# Reading the interface of a minibinder, change by change

The target is a polymerase beta nucleotidyltransferase domain-containing protein from Chromatiales.

Target sequence: MDHKTLLDTLKQAISGLRAVYLFGSQARADATRKSDIDIAILADRPLATVERYDLAQTLAAALNRDVDLLDLRTASTVMRMQVIGSGQCLYRCGEKEVGIFEDFVFADYTRLNEERAGILADIRERGTIHGR

Starting binder: MSRREKRRKYKELQRRLKEAIERLKERIRREIEESGDEDSEEAKALKRILEAVERQLKDYFGYDYDFNFSGHVSEEDIEWLEELVEVLEEFLDN

Modelled complex:
């Protein structure tokens, strides 16, 4: 895949682009899914839904492959963690800003894990004590 | 587990979790009607569970239902979500 074309297209299209990640590359061991490229971006502001869709189509044409474009500003906690923890960072602009976002994602995922056990315990306790 | 298997499981778990959330809201409504008190101890306990479960929904699925990427969710995260859904369904079934 041509990383230069990808980055040049994204930099031209997105004001305030801070980071670009590839992810999902290790899942390509499944040969039946070779056409898709999973790209995540971090920018100063979230992309509008239509803007994100249009940009994914532009990238698909330029790269001659299907492209899925994830906006880290609106992504779920678990997806943010997958991208940042397991993805390949292709571009960083403003190391402090990118580092702050990444630190937030790690902290938020830690919170998620801490909450998981508490929720299950609370539900089980209510079911056991009240019998409904 | 393959990306395709994860996507199918993730979609199924989202559907079940959303249904369970609606069932939990109905149980809260029923508790308030029976007690005549929106702030009964049981209603408050159920509301805290609902709030926590709704945070889990957001943490897994985001604000905009950006579901296309679910095949990349870790197996550990999927297993935790599955346990939550099972425990919640057992609670609601009784």
């Amino acid at each position: 895949m041509d990383h230069k074309t990808l980055l040049d297209t994204l930099k031209q299209a997105i004001s305030g682009l801070r980071a670009v990640y590839l992810f999902g590359s290790q899942a390509r061991a499944d040969a039946t899914r070779k056409s898709d490229i999973d790209i995540a971006i971090l920018a100063d502001r979230p992309l509008a839904t239509v803007e994100r869709y249009d940009l994914a189509q532009t990238l698909a044409a330029a790269l001659n492959r299907d492209v899925d474009l994830l906006d880290l500003r609106t992504a779920s906690t678990v997806m943010r963690m997958q991208v940042i923890g397991s993805g390949q960072c292709l571009y960083r602009c403003g190391e402090k800003e990118v580092g702050i976002f990444e630190d937030f994602v790690f902290a938020d995922y830690t919170r998620l894990n801490e909450e998981r056990a508490g929720i299950l315990a609370d539900i089980r306790e209510r079911g056991t004590i009240h019998g409904r | 587990m393959s990306r395709r298997e994860k996507r199918r499981k993730y979609k199924e778990l989202q559907r079940r979790l959303k249904e369970a959330i609606e069932r939990l809201k109905e149980r809260i409504r029923r508790e308030i009607e029976e007690s005549g008190d929106e702030d009964s101890e049981e209603a408050k306990a159920l509301k805290r569970i609902l709030e926590a479960v709704e945070r889990q929904l957001k943490d897994y699925f985001g604000y905009d239902y950006d579901f296309n990427f679910s095949g990349h969710v870790s197996e550990e995260d999927i297993e935790w979500l599955e346990e939550l859904v099972e425990v919640l369904e057992e609670f609601l079934d009784n």

All structures here are modeled, and every effect on binding is a prediction that no experiment has checked.

## Helices 2 and 4 along the target's helices

Q: Q56, in binder helix 2, rests against target I119. What does Q56Y do?

A: The variant is far inferior by the score to its parent, the best design so far. The tyrosine reaches target L112, R116 and I119, but the binder shifts and its D59 loses its hydrogen bonds to target T77. The ring probably needs more room than this site offers.

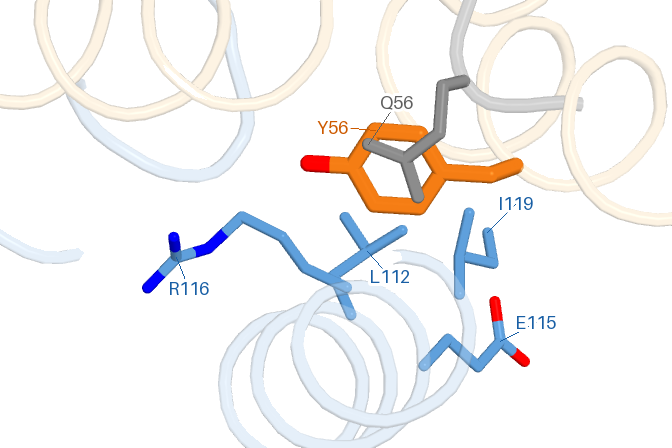
Q56Y near target L112, R116 and I119, with the old binder laid onto the new pose, the old side chain gray, the new one orange and target residues blue. These views use one predicted model apiece and draw its polar contacts as dashes; the text follows the consensus of the predictions, so the two can differ.

Q: What if Q56A shortens that side chain while W80E, in helix 4, replaces a tryptophan lying against target R116?

A: By the score, the pair is far inferior. E80 still meets target R116, but A56 only grazes target I119 and the binder shifts. Lost packing may be responsible, though neither change is isolated.

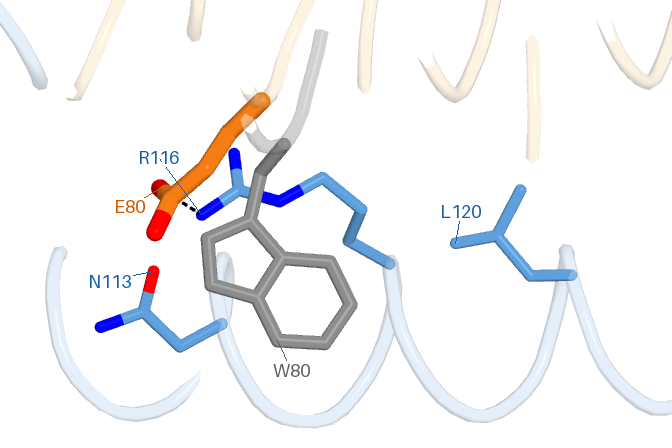
W80E beside target N113, R116 and L120.

Q: Binder Y60, in helix 2, touches target V78 and hydrogen-bonds to R116. Binder V87, in helix 4, contacts target L120, I123 and R124. How do Y60R and V87Y fare?

A: They are far inferior by the score. The binder cannot be placed reliably, so no contacts explain the result. An arginine near target R116 could be repelled, and a tyrosine could crowd helix 4.

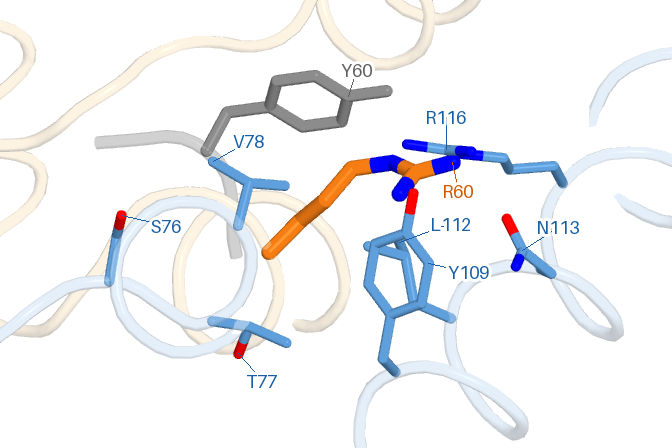
Y60R laid onto the parent's pose, near target V78, L112 and R116.

Q: V73, in a binder loop, touches target V78. What happens when V73I is paired with V87A, which trims the valine against target L120, I123 and R124?

A: The score is about the same, and the parent stays. I73 adds target M79, while A87 only brushes target L120 and I123. The valine at 87 may be dispensable, unless the changes offset each other.

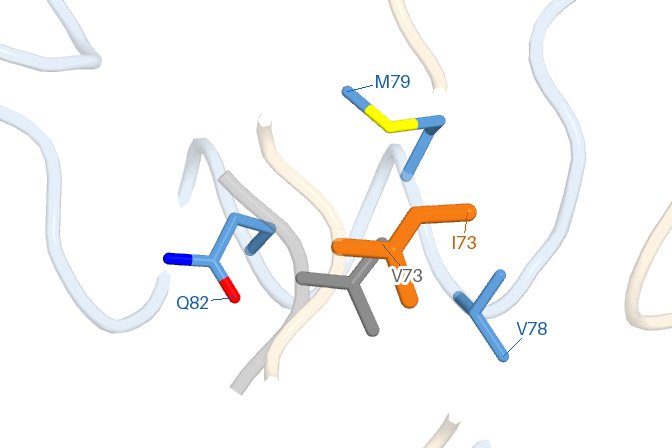
V73I beside target V78, M79 and Q82.

Q: Binder Q56 lies on target I119, and binder loop residue D64 grazes target T74. What comes of Q56V with D64N?

A: This design is far inferior by the score. V56 contacts target E115 and I119, N64 has no lasting partner, and the binder shifts, pulling its D59 off target T77. Every replacement of Q56 so far comes with a shift, suggesting that glutamine helps seat the helix.

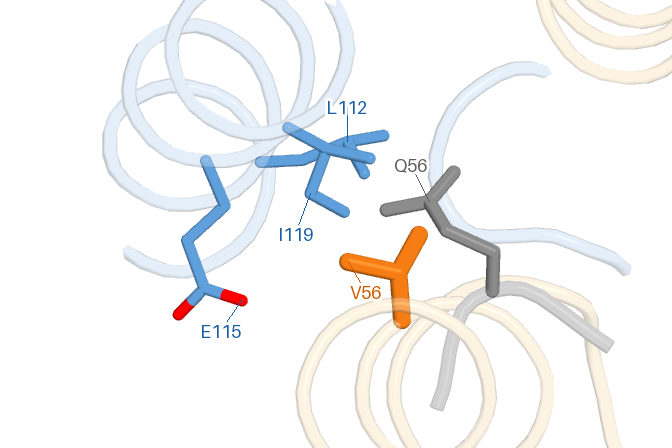
Q56V near target L112, E115 and I119, with the old binder laid onto the new pose.

## Polar contacts around target D38, T77 and Y109

Q: H72, in binder helix 3, sits against target F23 and G24 and hydrogen-bonds to D38. What does H72Y bring?

A: It scores about level with the parent and is not kept. Y72 preserves those contacts, adding target M79 and a backbone hydrogen bond with target Q82. The contacts do not explain why these additions earn nothing.

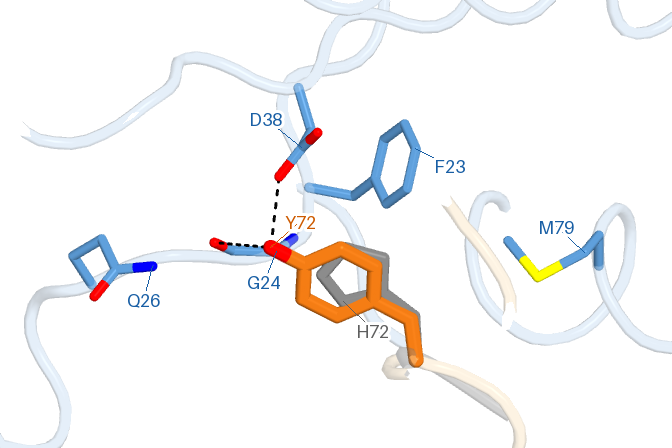
H72Y among target F23, G24, D38 and M79.

Q: D59, in binder helix 2, makes backbone hydrogen bonds with target T77 and V78. It also touches target L112 and forms a salt bridge with R111, near the acidic D108 and E115. How does D59H compare?

A: The score hardly moves, so the parent remains. H59 keeps the hydrogen bonds and packing but sheds both the salt bridge and the like-charge pairings, effects that may cancel.

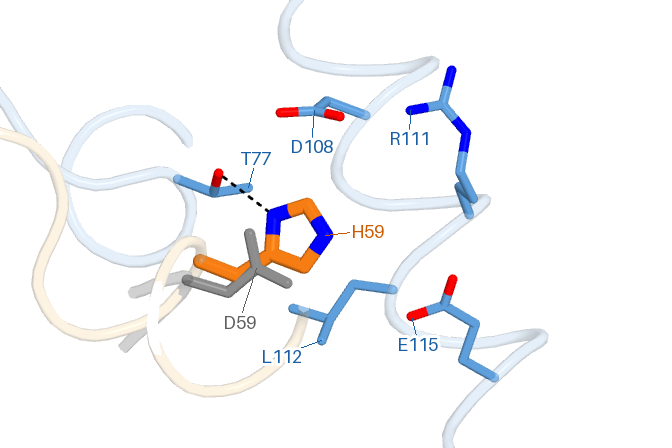
D59H near target T77, D108, R111, L112 and E115.

Q: In helix 4, binder D77 touches target V78, hydrogen-bonds to Y109 and forms a salt bridge with R116, while binder L88 rests on target I123. What follows from D77Y and L88I?

A: The result is far inferior by the score. I88 still meets target I123, but Y77 retains only target V78, and binder Y60 loses its hydrogen bond to target R116. Disruption of this polar network is a plausible cause, though the changes are not separated.

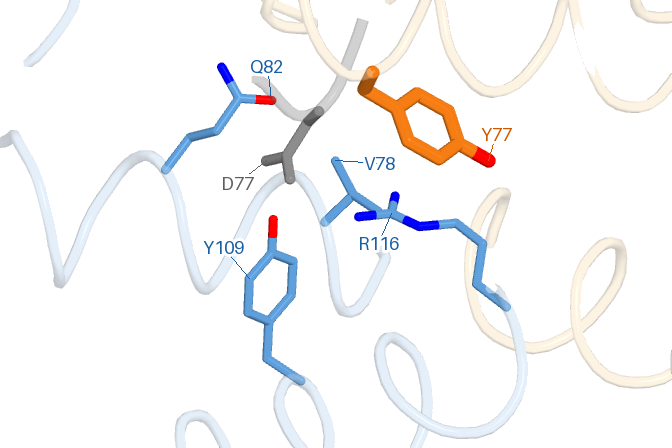
D77Y near target V78, Q82, Y109 and R116.

## Facing target R126 and R116

Q: R48, in binder helix 2, lies close to another positive charge, target R126. What is the effect of R48K?

A: It is superior by the score and becomes the parent. K48 has no persistent target contact. Binder V53 now meets target I119, and binder Q56 gains target R116 and a hydrogen bond to the L112 backbone, although binder D77 loses its salt bridge. Lysine is still positive but shorter, so it probably eases repulsion by staying clear of target R126.

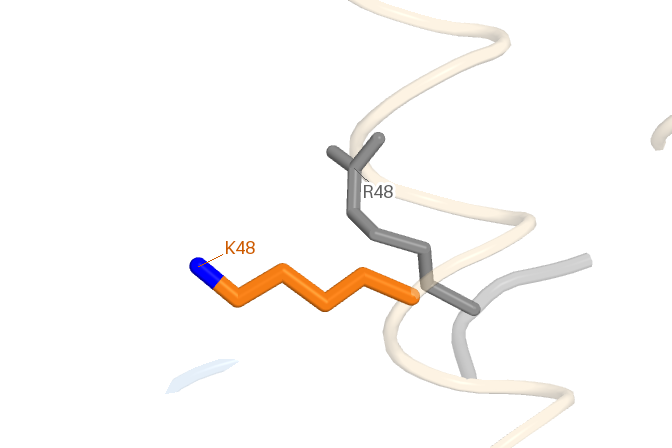
R48K, with no target residue near enough to draw.

Q: Also in helix 2, binder E42 forms a salt bridge with target R126, and binder I49 lies against target D122 and I123. What do E42L and I49Y do?

A: By the score, they are far inferior. The binder adopts a different pose, with L42 on target N113 and E114 and Y49 on target F106 and A107. Removing a charge pair while adding bulk probably spoils the original fit.

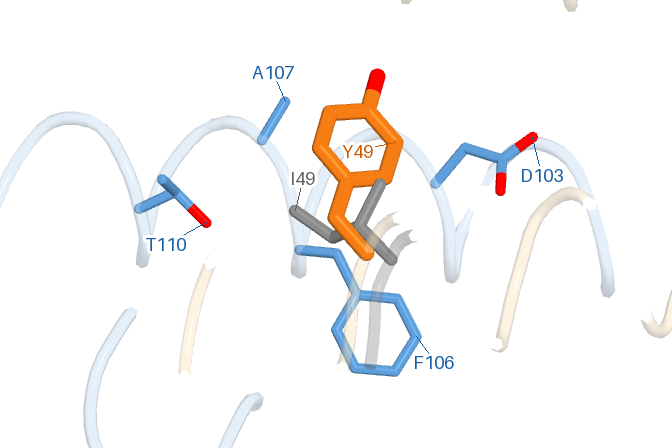
I49Y near target F106 and A107, with the old binder laid onto the new pose.

Q: Binder W80 now touches target N113 and R116, and binder V87 contacts target L120, I123 and R124. How does W80D with V87A turn out?

A: The pair is superior by the score and joins R48K in the parent. D80 forms a salt bridge with target R116, which binder L84 now also touches, while A87 only skims its neighbors. The new charge pair is a likely contributor, but W80D is never tried alone. The earlier W80E, paired with Q56A, shows no such bridge.

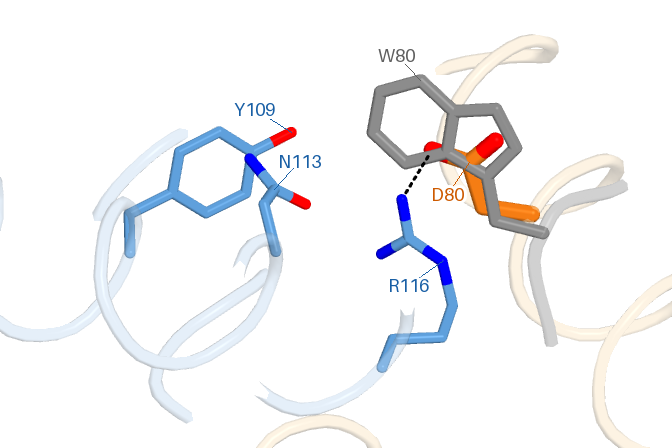
W80D beside target Y109, N113 and R116.

Q: Binder H72 touches target F23 and hydrogen-bonds to D38, and binder D80 pairs with target R116. What about H72D with D80I?

A: This variant is far inferior by the score. D72 sits near the like charge of target D68, I80 touches target R116 without a salt bridge, and binder D59 loses a hydrogen bond to target T77. Added repulsion and lost attraction may both count.

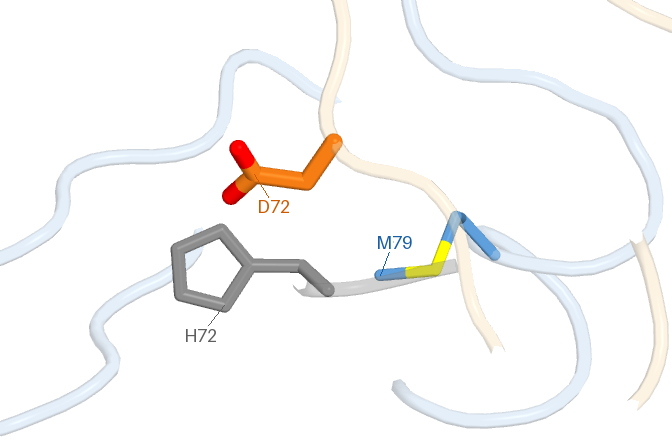
H72D near target M79, with the old binder laid onto the new pose.

## Around target V78 and D68

Q: V53, in binder helix 2, rests on target I119, while binder D77 touches target V78 and hydrogen-bonds to Y109. Where do V53E and D77Y leave the design?

A: It is inferior by the score. E53 still meets target I119, and Y77 lies against target V78, Q82 and Y109 without the hydrogen bond. That bond disappears in both D77Y trials, hinting that it matters, but a charge against isoleucine could also be costly.

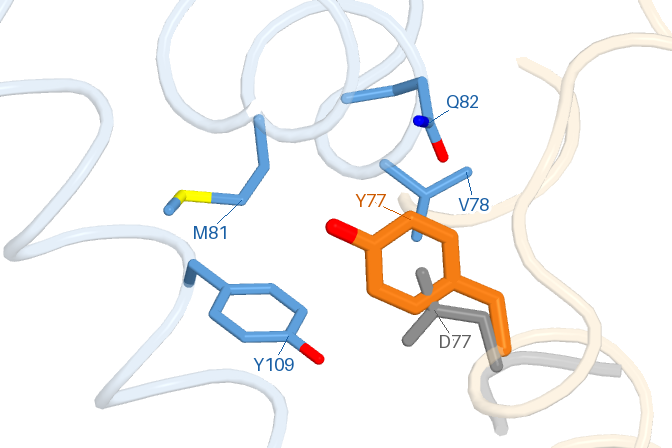
D77Y among target V78, M81, Q82 and Y109.

Q: N68, in binder helix 3, has no regular partner on the target. What does N68E do?

A: The score is essentially unchanged, and the change is left behind. Binder E68 approaches the like charge of target D68, while binder R3 gains a salt bridge to that same aspartate. These effects may balance.

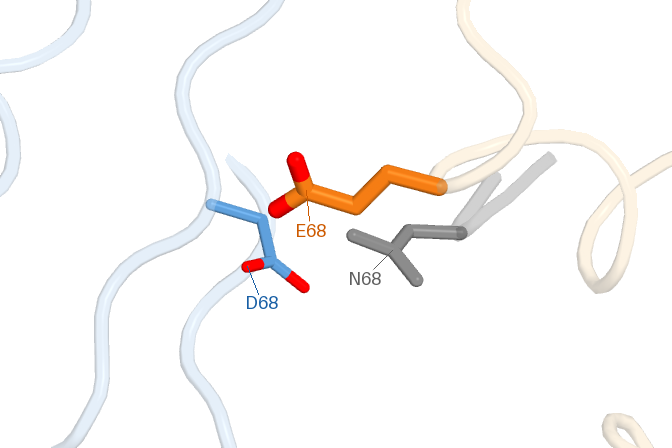
Binder N68E beside target D68.

Q: F61, in binder helix 2, grazes target S76, and binder loop residue Y65 lies on target S76 and M79. How do F61Q and Y65E compare with the parent?

A: Together they are far inferior by the score. Neither new residue holds a target contact, and the binder shifts, breaking the backbone-to-backbone bonds from its D59 to target T77 and V78. One or both rings probably brace this region.

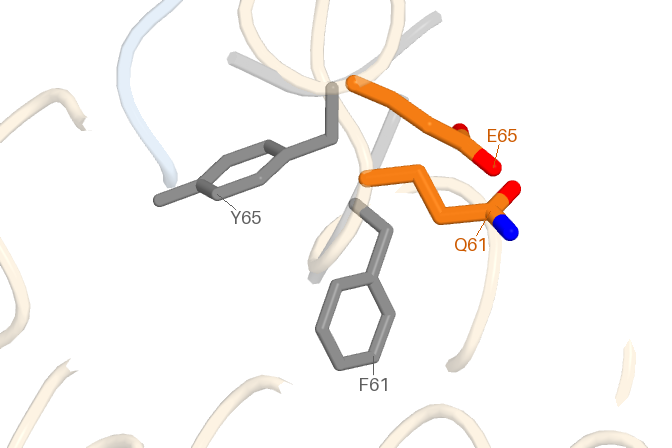
Y65E and F61Q, with the old binder laid onto the new pose and no target residue near enough to draw.

## Helix 3 and the binder's C-terminus

Q: Binder H72 contacts target F23 and hydrogen-bonds to D38. What happens with H72N?

A: It roughly ties by the score, leaving the parent in place. N72 keeps the contact with target F23 and the bond to D38, so a small amide can apparently stand in for the ring.

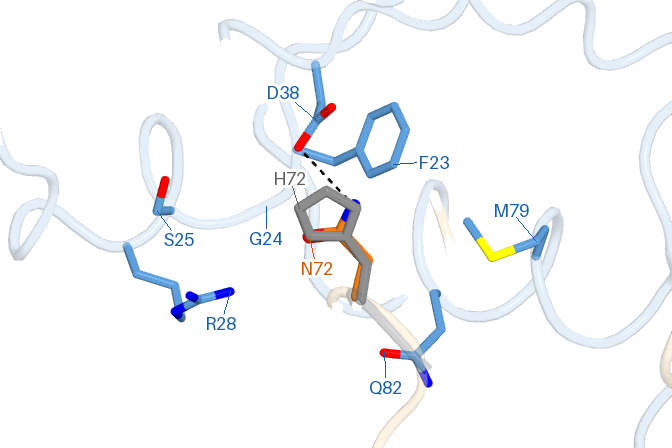
H72N near target F23, G24 and D38.

Q: H72T replaces the same partner of target F23 and D38, and N94S alters the binder's terminal residue, which has no stable target contact. What is their effect?

A: The score stays about even, and neither is kept. T72 touches target F23 and G24 and makes a backbone hydrogen bond with Q82, while binder S94 stays free. The bond to target D38 is gone, suggesting that it is replaceable.

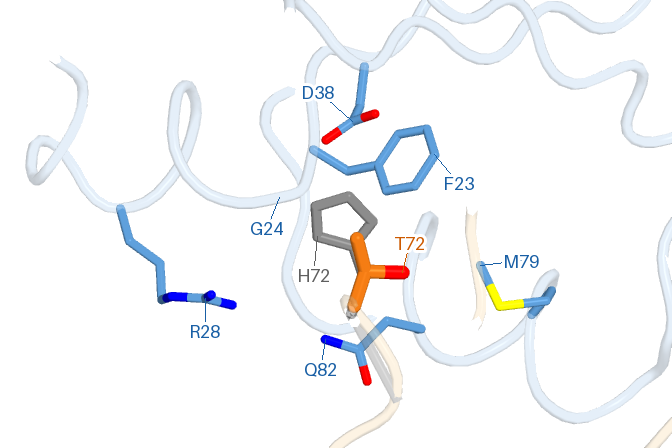
H72T near target F23, G24, D38 and Q82.

Q: E90, in binder helix 4, makes no sustained contact with the target. How does E90D fare?

A: It is comparable by the score and is not adopted. D90 also has no steady partner, so shortening this acid probably leaves the interface alone.

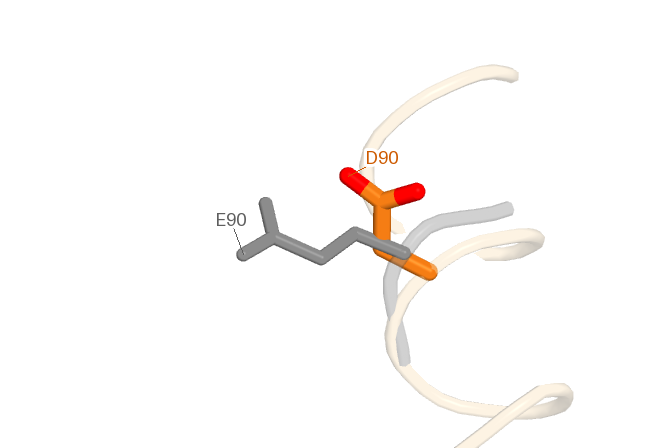
E90D, with no target residue near enough to draw.

Q: Binder loop residue D66 only brushes target R52, and binder H72 meets target F23 and D38. What results from D66E with H72R?

A: The design is on a par with the parent by the score, and the parent stands. E66 has no lasting contact, while R72 touches target F23 and forms salt bridges with D38 and D68. The cost of ordering a flexible arginine and stripping away its water may offset those bridges.

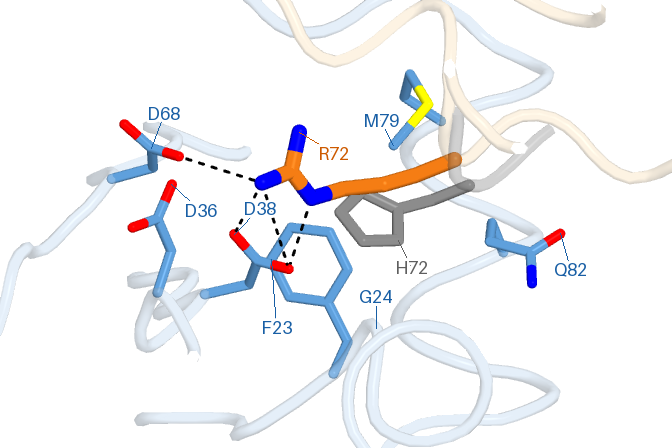
H72R among target F23, D38 and D68.

## The whole interface

The best design overall carries R48K, W80D and V87A. It is far superior to the starting binder by the score, and its interface is predicted with confidence.

Final binder: MSRREKRRKYKELQRRLKEAIERLKERIRREIEESGDEDSEEAKALKKILEAVERQLKDYFGYDYDFNFSGHVSEEDIEDLEELVEALEEFLDN

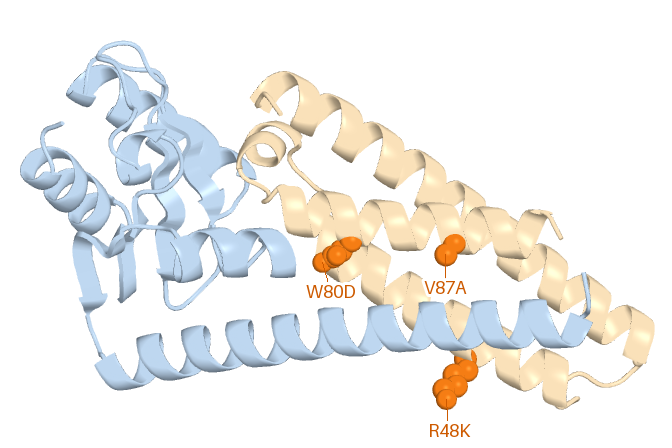
The final complex, with the target pale blue, the binder pale orange and the side chains that differ from the start as orange spheres.

The predictions favor a binder that lays nonpolar side chains (I49, V53, L84, L88 and F91) along target I119 and I123, and aromatic ones (Y60, Y65 and F69) around target V78 and M79. Glutamine appears to suit binder position 56, and the backbone at 59 is best kept bonded to target T77 and V78. Aspartate is favored at binder 77, facing target Y109, and at 80, facing target R116, while binder E42 and E83 pair with target R126 and R124. Lysine is preferred to arginine at binder 48, alanine seems sufficient at 87, and 72 accepts varied neutral polar or positive side chains.

The models argue against bulk at binder 56 and a positive charge close to target R126. Less certainly, because the evidence comes from paired changes, they also disfavor tyrosine at binder 49 or 77, an acid at 53 or 72, and removing the rings at 60, 61 and 65. Extra contacts alone do not reliably improve predicted binding, especially when they move the binder out of its pose.